User: The target is a type II toxin-antitoxin system VapC family toxin from Arcicella.

Target sequence: MLYFDTDVLINYQFNQNQISHNKAIQIYEQAIKSRAFFTSLLTLQEFSYVAHRIGCPESDIEIMVQDFMLAKPVAYTSTDFIRGIQLAKLIGFQNINDCLHTAIAEHNGCTEIYTFNKSDFQKLQRFTKVKISIL

Starting binder: MEEIYLQLSRALREARQNPKDKKIRREARKTMKKAKKELQKLEDSKGSEDEEFDEFFKKAIKLILKHLEEILA

Structure prediction before any mutation:
Amino acid sequence: MLYFDTDVLINYQFNQNQISHNKAIQIYEQAIKSRAFFTSLLTLQEFSYVAHRIGCPESDIEIMVQDFMLAKPVAYTSTDFIRGIQLAKLIGFQNINDCLHTAIAEHNGCTEIYTFNKSDFQKLQRFTKVKISIL
Amino acid sequence: MEEIYLQLSRALREARQNPKDKKIRREARKTMKKAKKELQKLEDSKGSEDEEFDEFFKKAIKLILKHLEEILA
Repeated sequence: MLYFDTDVLINYQFNQNQISHNKAIQIYEQAIKSRAFFTSLLTLQEFSYVAHRIGCPESDIEIMVQDFMLAKPVAYTSTDFIRGIQLAKLIGFQNINDCLHTAIAEHNGCTEIYTFNKSDFQKLQRFTKVKISIL
Repeated sequence: MEEIYLQLSRALREARQNPKDKKIRREARKTMKKAKKELQKLEDSKGSEDEEFDEFFKKAIKLILKHLEEILA
């Protein structure tokens, strides 16, 4: 399974930067074709907030979230949170959400994380066996 | 199944971004017609290799079709 973080799903649904938008479409479509798309409720919580901040109409946010919900995104557990704290102690608590994304991906057997966020996720690579692919 | 889901997803995204564009609306209706045929074939035949993803595609195709019908009404 290929773990999608928030900024990849935002760049898939919204064209804020044409290069990033095209890349997000390519990666999402590849994951769907290989039946490897995976994400979490943490991602969808962040997605909903970011889409609102972009000015997306509420009915459109609901439709996009309903589609992603059909892939049965997982909730994180207390074990995921504890692992996320361990990672945050290594790379900084300012990155706690990225640590939680990584912990969820680890717990659910994801082989790879897709993100556009180099500064935070680059630090995480040395502390996880999950391949972090910075787009 | 994946291809028609992706074609519908693209059609919905473009129609949402361009609600008055006649070409985009016409192409979305073509994609919807194709998707309805593919959905019927899927329901008539049972795929068994990955039932969870087959169910995802069926539900997602139905969801997107419903929203496109609302947008294009």

Advisor: Every structure and effect here comes from comparing computer predictions, not from measurement.

User: If the binder carried Leu6Tyr, would its binding get stronger?

Advisor: No, predicted binding stays about the same, so the starting binder remains the incumbent. Leu6, in the binder's first helix, rests against the target's Tyr28, Glu29, Ile32 and Lys33. Tyrosine hydrogen-bonds to the backbone of Glu29 and Lys33, but the binder's Glu2 and Glu3 lose their salt bridges, perhaps cancelling the gain.

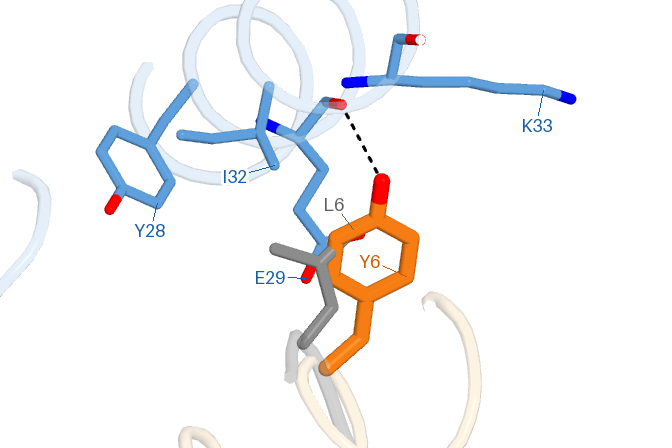
Leu6Tyr, with the old side chain gray, the new one orange, and target Tyr28, Glu29, Ile32 and Lys33 blue. Each close-up shows one of several predicted models, with close polar atoms joined by dashes; the discussion ignores those that don't recur across predictions.

User: Any binding benefit from Glu2Trp/Arg13Ser?

Advisor: None. It's a large predicted liability. In the incumbent's first helix, Glu2 pairs with target Arg35, while Arg13 hydrogen-bonds to target Tyr12 and lies against Gln13 and Ile25. The mutant cannot be placed reliably, so its contacts are unknown and neither swap can be singled out.

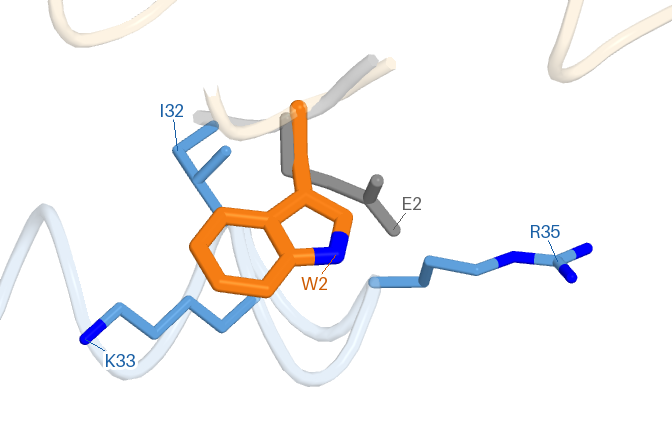
Glu2Trp beside target Ile32, Lys33 and Arg35.

User: Does the Arg13Lys mutant show enhanced affinity over the incumbent?

Advisor: No, predicted affinity is diminished. Lysine keeps the charge and the hydrogen bond to target Tyr12 but loses the close fit against Tyr12, Gln13 and Ile25. Arginine's broad, flat tip probably matters here.

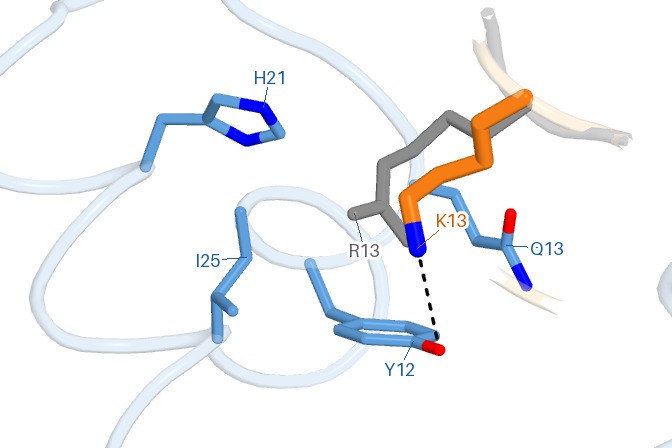
Arg13Lys among target Tyr12, Gln13, His21 and Ile25.

User: Would Leu6Phe tighten or loosen the grip on the target?

Advisor: Tighten it, by prediction, and this mutant becomes the incumbent. Phenylalanine keeps leucine's contacts with target Glu29, Ile32 and Lys33, while the binder's Tyr5 takes over the packing against target Tyr28. A ring without tyrosine's hydroxyl may suit this patch, though the contacts don't clearly explain the gain.

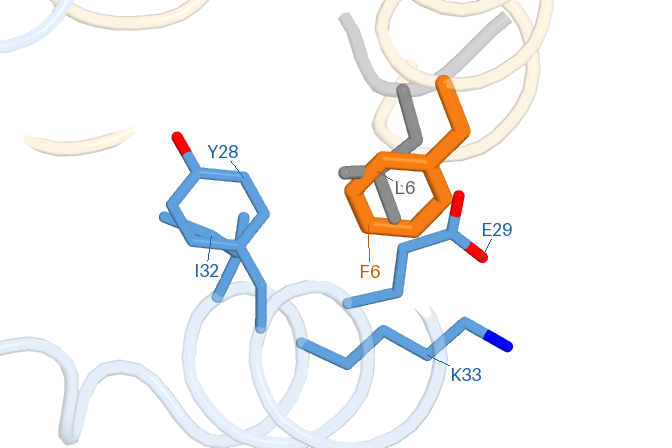
Leu6Phe with target Tyr28, Glu29, Ile32 and Lys33.

User: Would Ile4Val/Leu12Trp make binding stronger?

Advisor: Yes, modelled binding gets stronger, and both first-helix swaps carry forward. Position 4 makes no lasting target contact before or after. Leu12 makes none either, but tryptophan reaches the target's Ile63, Met64 and Asp67. Covering that largely hydrophobic surface plausibly helps, although neither swap is tested alone.

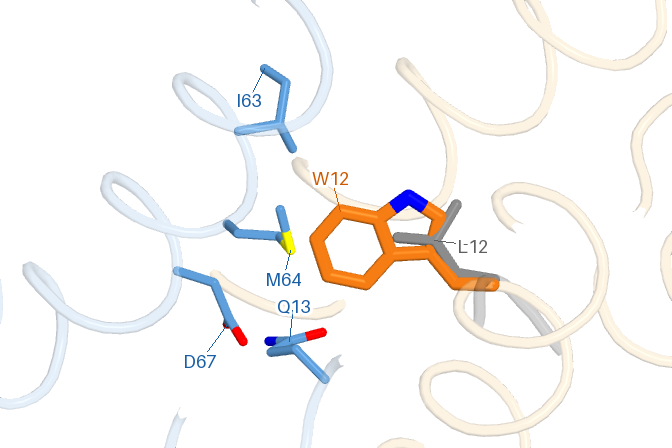
Leu12Trp with target Gln13, Ile63, Met64 and Asp67.

User: Does Gln40Lys/Phe53Tyr bring any benefit?

Advisor: No benefit and no harm are predicted, so the incumbent stays. Position 40, in the binder's second helix, has no stable target contact either way. In the third helix, Tyr53 leans on target Arg35 as phenylalanine does, and adds hydrogen bonds to the backbone of Ile32 and Lys33. These may merely replace bonds to water.

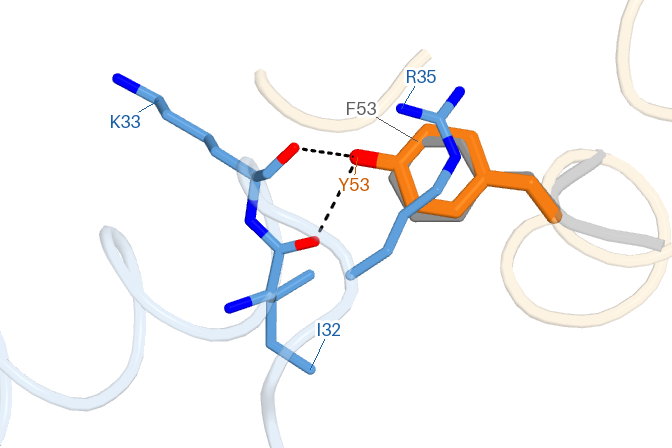
Phe53Tyr near target Ile32, Lys33 and Arg35.

User: Is affinity enhanced in the Phe56Asp mutant?

Advisor: No, computed affinity is diminished. Phe56, in the binder's third helix, covers the target's Ile32, Leu70 and Ala71. Aspartate trades those contacts for a salt bridge to target Lys72, which apparently cannot make up for leaving a hydrophobic patch uncovered.

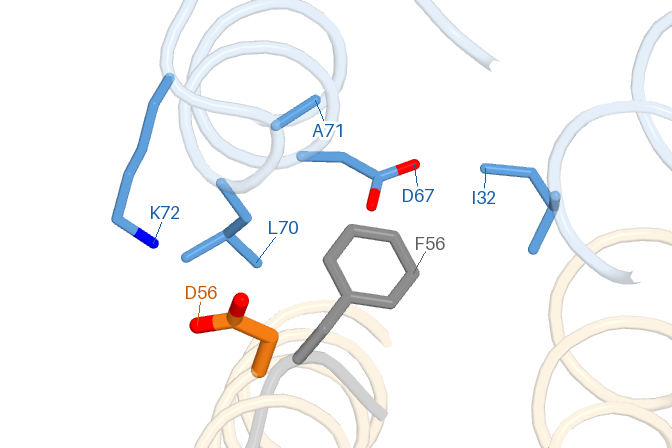
Phe56Asp with target Ile32, Leu70, Ala71 and Lys72.

User: Would Phe53Tyr/Phe56Asp tighten or loosen the grip?

Advisor: Loosen it greatly, the prediction says. Asp56 again pairs with target Lys72, but now the binder shifts, position 53 leaves target Arg35, and the binder's Tyr5 loses target Tyr28. Tyr53 may be tolerable only while Phe56 anchors the helix.

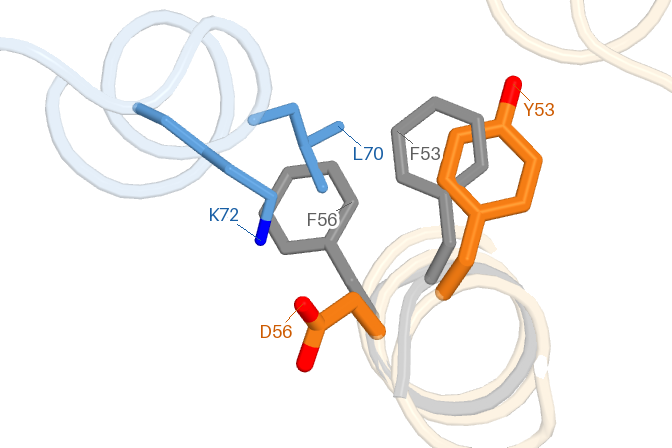
Phe53Tyr/Phe56Asp near target Leu70 and Lys72, with the old binder laid onto the new pose.

User: If the binder carried Asp50Leu/Ala60Val, would it bind more strongly?

Advisor: No, binding is expected to weaken instead. Asp50, in a binder loop, forms a salt bridge with target Arg35 that leucine cannot make. In the third helix, Ala60 only grazes target Asp67 and Leu70, whereas valine sits against Leu70. The lost charge pair may outweigh that contact, but the two effects aren't separated.

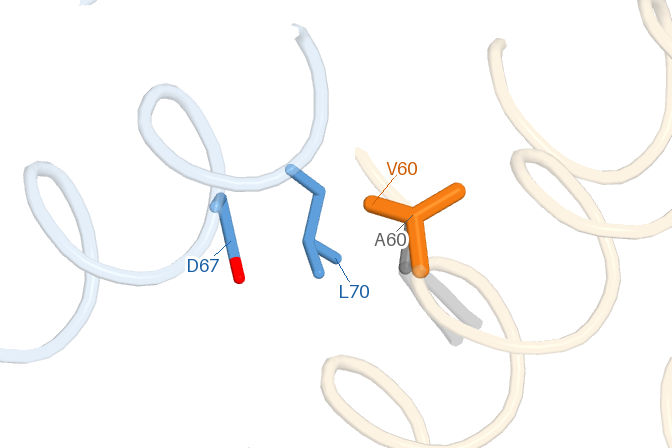
Ala60Val beside target Asp67 and Leu70.

User: Any binding benefit from Phe6Lys/Phe56Gly?

Advisor: None. It's a severe liability in the prediction. Both incumbent rings touch target Ile32, from different helices, and the mutant has no trustworthy placement. Removing them together probably strips away much of the hydrophobic contact, and glycine may also destabilize its helix.

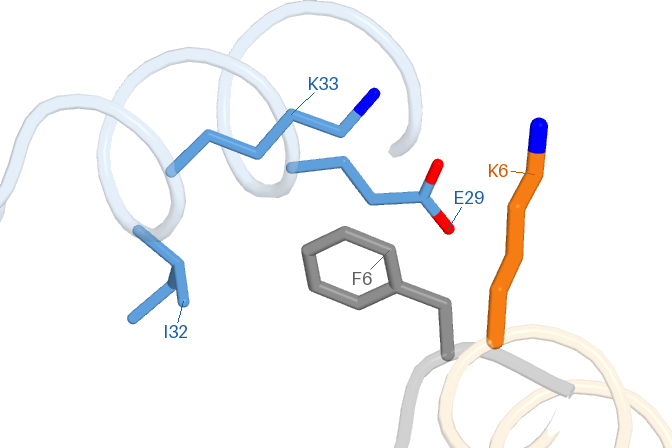
Phe6Lys near target Glu29, Ile32 and Lys33, with the mutant laid onto the earlier design's pose.

User: Does Arg16Leu enhance affinity over the incumbent?

Advisor: No, predicted affinity is comparable, and arginine stays. Arg16, in the binder's first helix, hydrogen-bonds to target Gln13 and touches Asp60 and Met64. Leucine only brushes the latter two. New polar contacts from the binder's Glu3 and Arg13 may compensate.

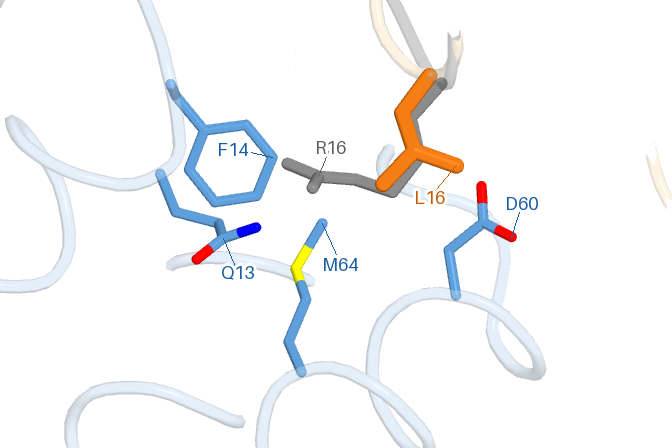
Arg16Leu with target Gln13, Phe14, Asp60 and Met64.

User: Would Phe56Tyr/His67Arg tighten or loosen the hold?

Advisor: Likely neither, by prediction, so the incumbent stands. Tyr56 keeps a ring against target Leu70 and Ala71, though it loses Ile32. Further along the third helix, Arg67 replaces histidine's hydrogen bond to target Asp60 with a salt bridge. The swaps could each be neutral or could offset one another.

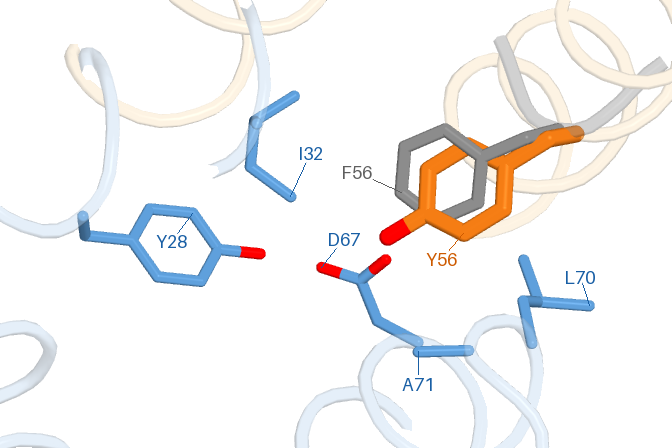
Phe56Tyr with target Ile32, Leu70 and Ala71.

User: Would binding get stronger with Phe56Arg/Phe57Arg?

Advisor: No, modelled binding weakens sharply. Both third-helix rings contact target Ile32, and neither arginine does. The binder shifts, with Arg56 against target Leu70 and Arg57 scarcely reaching it. Charged side chains seem poorly suited to this nonpolar patch.

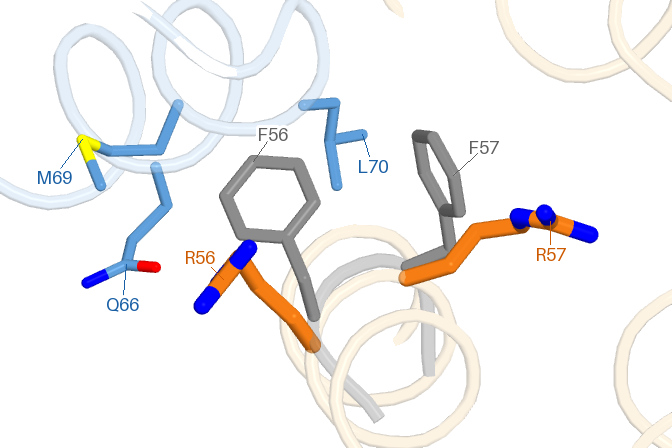
Phe56Arg/Phe57Arg near target Gln66, Met69 and Leu70, with the old binder laid onto the new pose.

User: Is there any benefit from Leu63Tyr?

Advisor: None. It's a predicted liability. In the binder's third helix, tyrosine keeps leucine's contacts with target Ile63, Gln66 and Asp67 and adds a hydrogen bond to Gln66. However, the binder's Arg16, Gln17 and His67 lose hydrogen bonds, suggesting that the larger ring disturbs the surrounding fit.

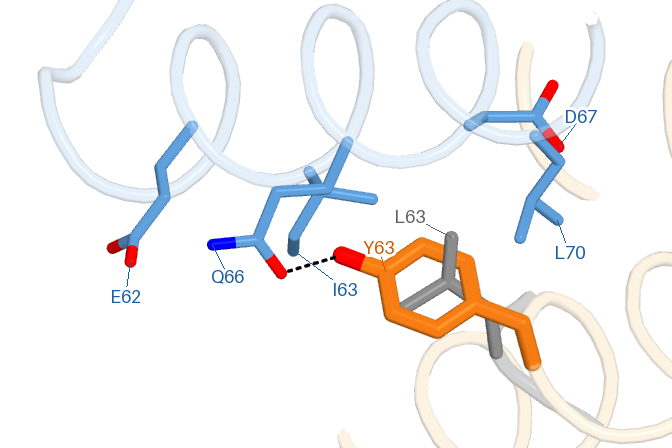
Leu63Tyr with target Ile63, Gln66 and Asp67.

User: Does the Asp54Thr/His67Ala mutant show enhanced affinity?

Advisor: Yes, computed affinity is enhanced, making this the incumbent. Neither residue at third-helix position 54 holds a target contact. Ala67 gives up target Asp60 but still touches Ile63, while the binder's Glu3 gains a salt bridge to target Lys33. Small, helix-favoring alanine may let the binder settle better, but the contacts give no clear explanation, and neither swap is isolated.

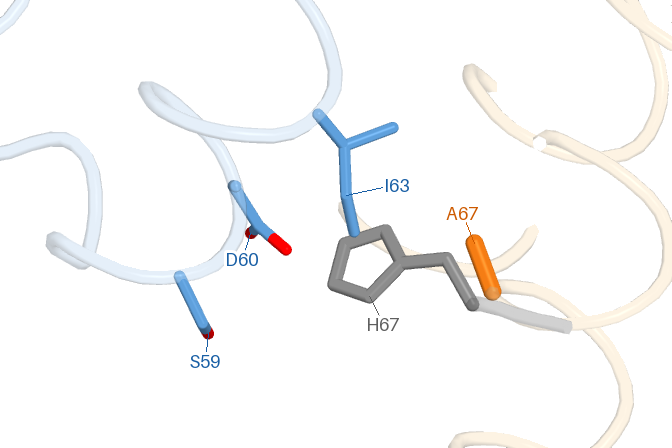
His67Ala beside target Ser59, Asp60 and Ile63.

User: Would Phe6Leu/Phe53Tyr tighten or loosen the grip?

Advisor: Neither is expected, and the incumbent stays. Leu6 regains target Tyr28 while keeping Glu29, Ile32 and Lys33, and Tyr53 retains the contact with target Arg35. Phenylalanine's earlier advantage at position 6 may depend on its surroundings or be masked by the second swap.

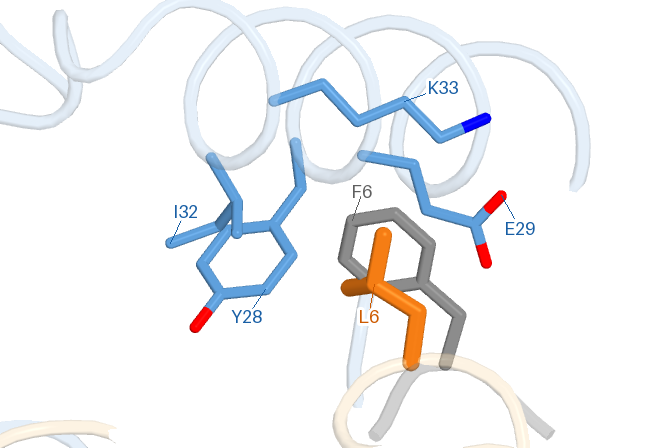
Phe6Leu with target Tyr28, Glu29, Ile32 and Lys33.

User: Which design comes out best overall?

Advisor: The one carrying Ile4Val/Leu6Phe/Leu12Trp/Asp54Thr/His67Ala, which has a confidently modelled interface and is predicted to bind far better than the start.

Final sequence: MEEVYFQLSRAWREARQNPKDKKIRREARKTMKKAKKELQKLEDSKGSEDEEFTEFFKKAIKLILKALEEILA

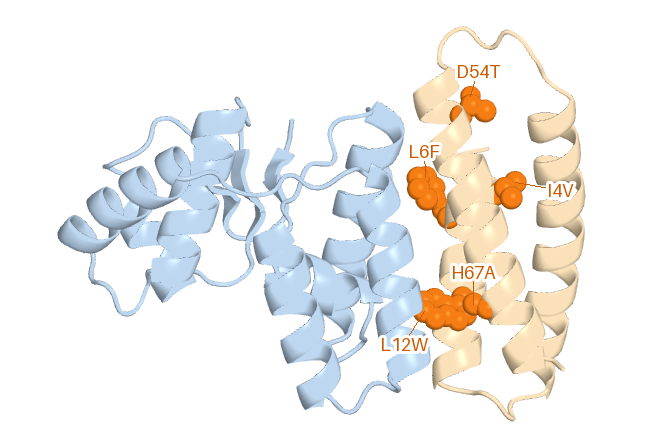
The whole final complex, with the target pale blue, the binder pale orange, and side chains that differ from the start as orange spheres.

User: What does this target want from a binder?

Advisor: The predictions favor hydrophobic cover over the target's Ile32, Leu70 and Ala71, supplied by rings at binder positions 6, 56 and 57, with leucine also workable at 6. They favor Arg13 against target Tyr12, Gln13 and Ile25, and probably Trp12 against target Ile63 and Met64. Around these, the best design has Tyr5 hydrogen-bonding to target Tyr28 and Asp67, Asp50 paired with target Arg35, leucine at 63 and alanine at 67.

They disfavor charged replacements on the hydrophobic patch, especially at binder position 56, as well as lysine at 13 and tyrosine at 63. An added hydrogen bond or salt bridge is no assurance of better predicted binding, least of all when it costs nonpolar contact.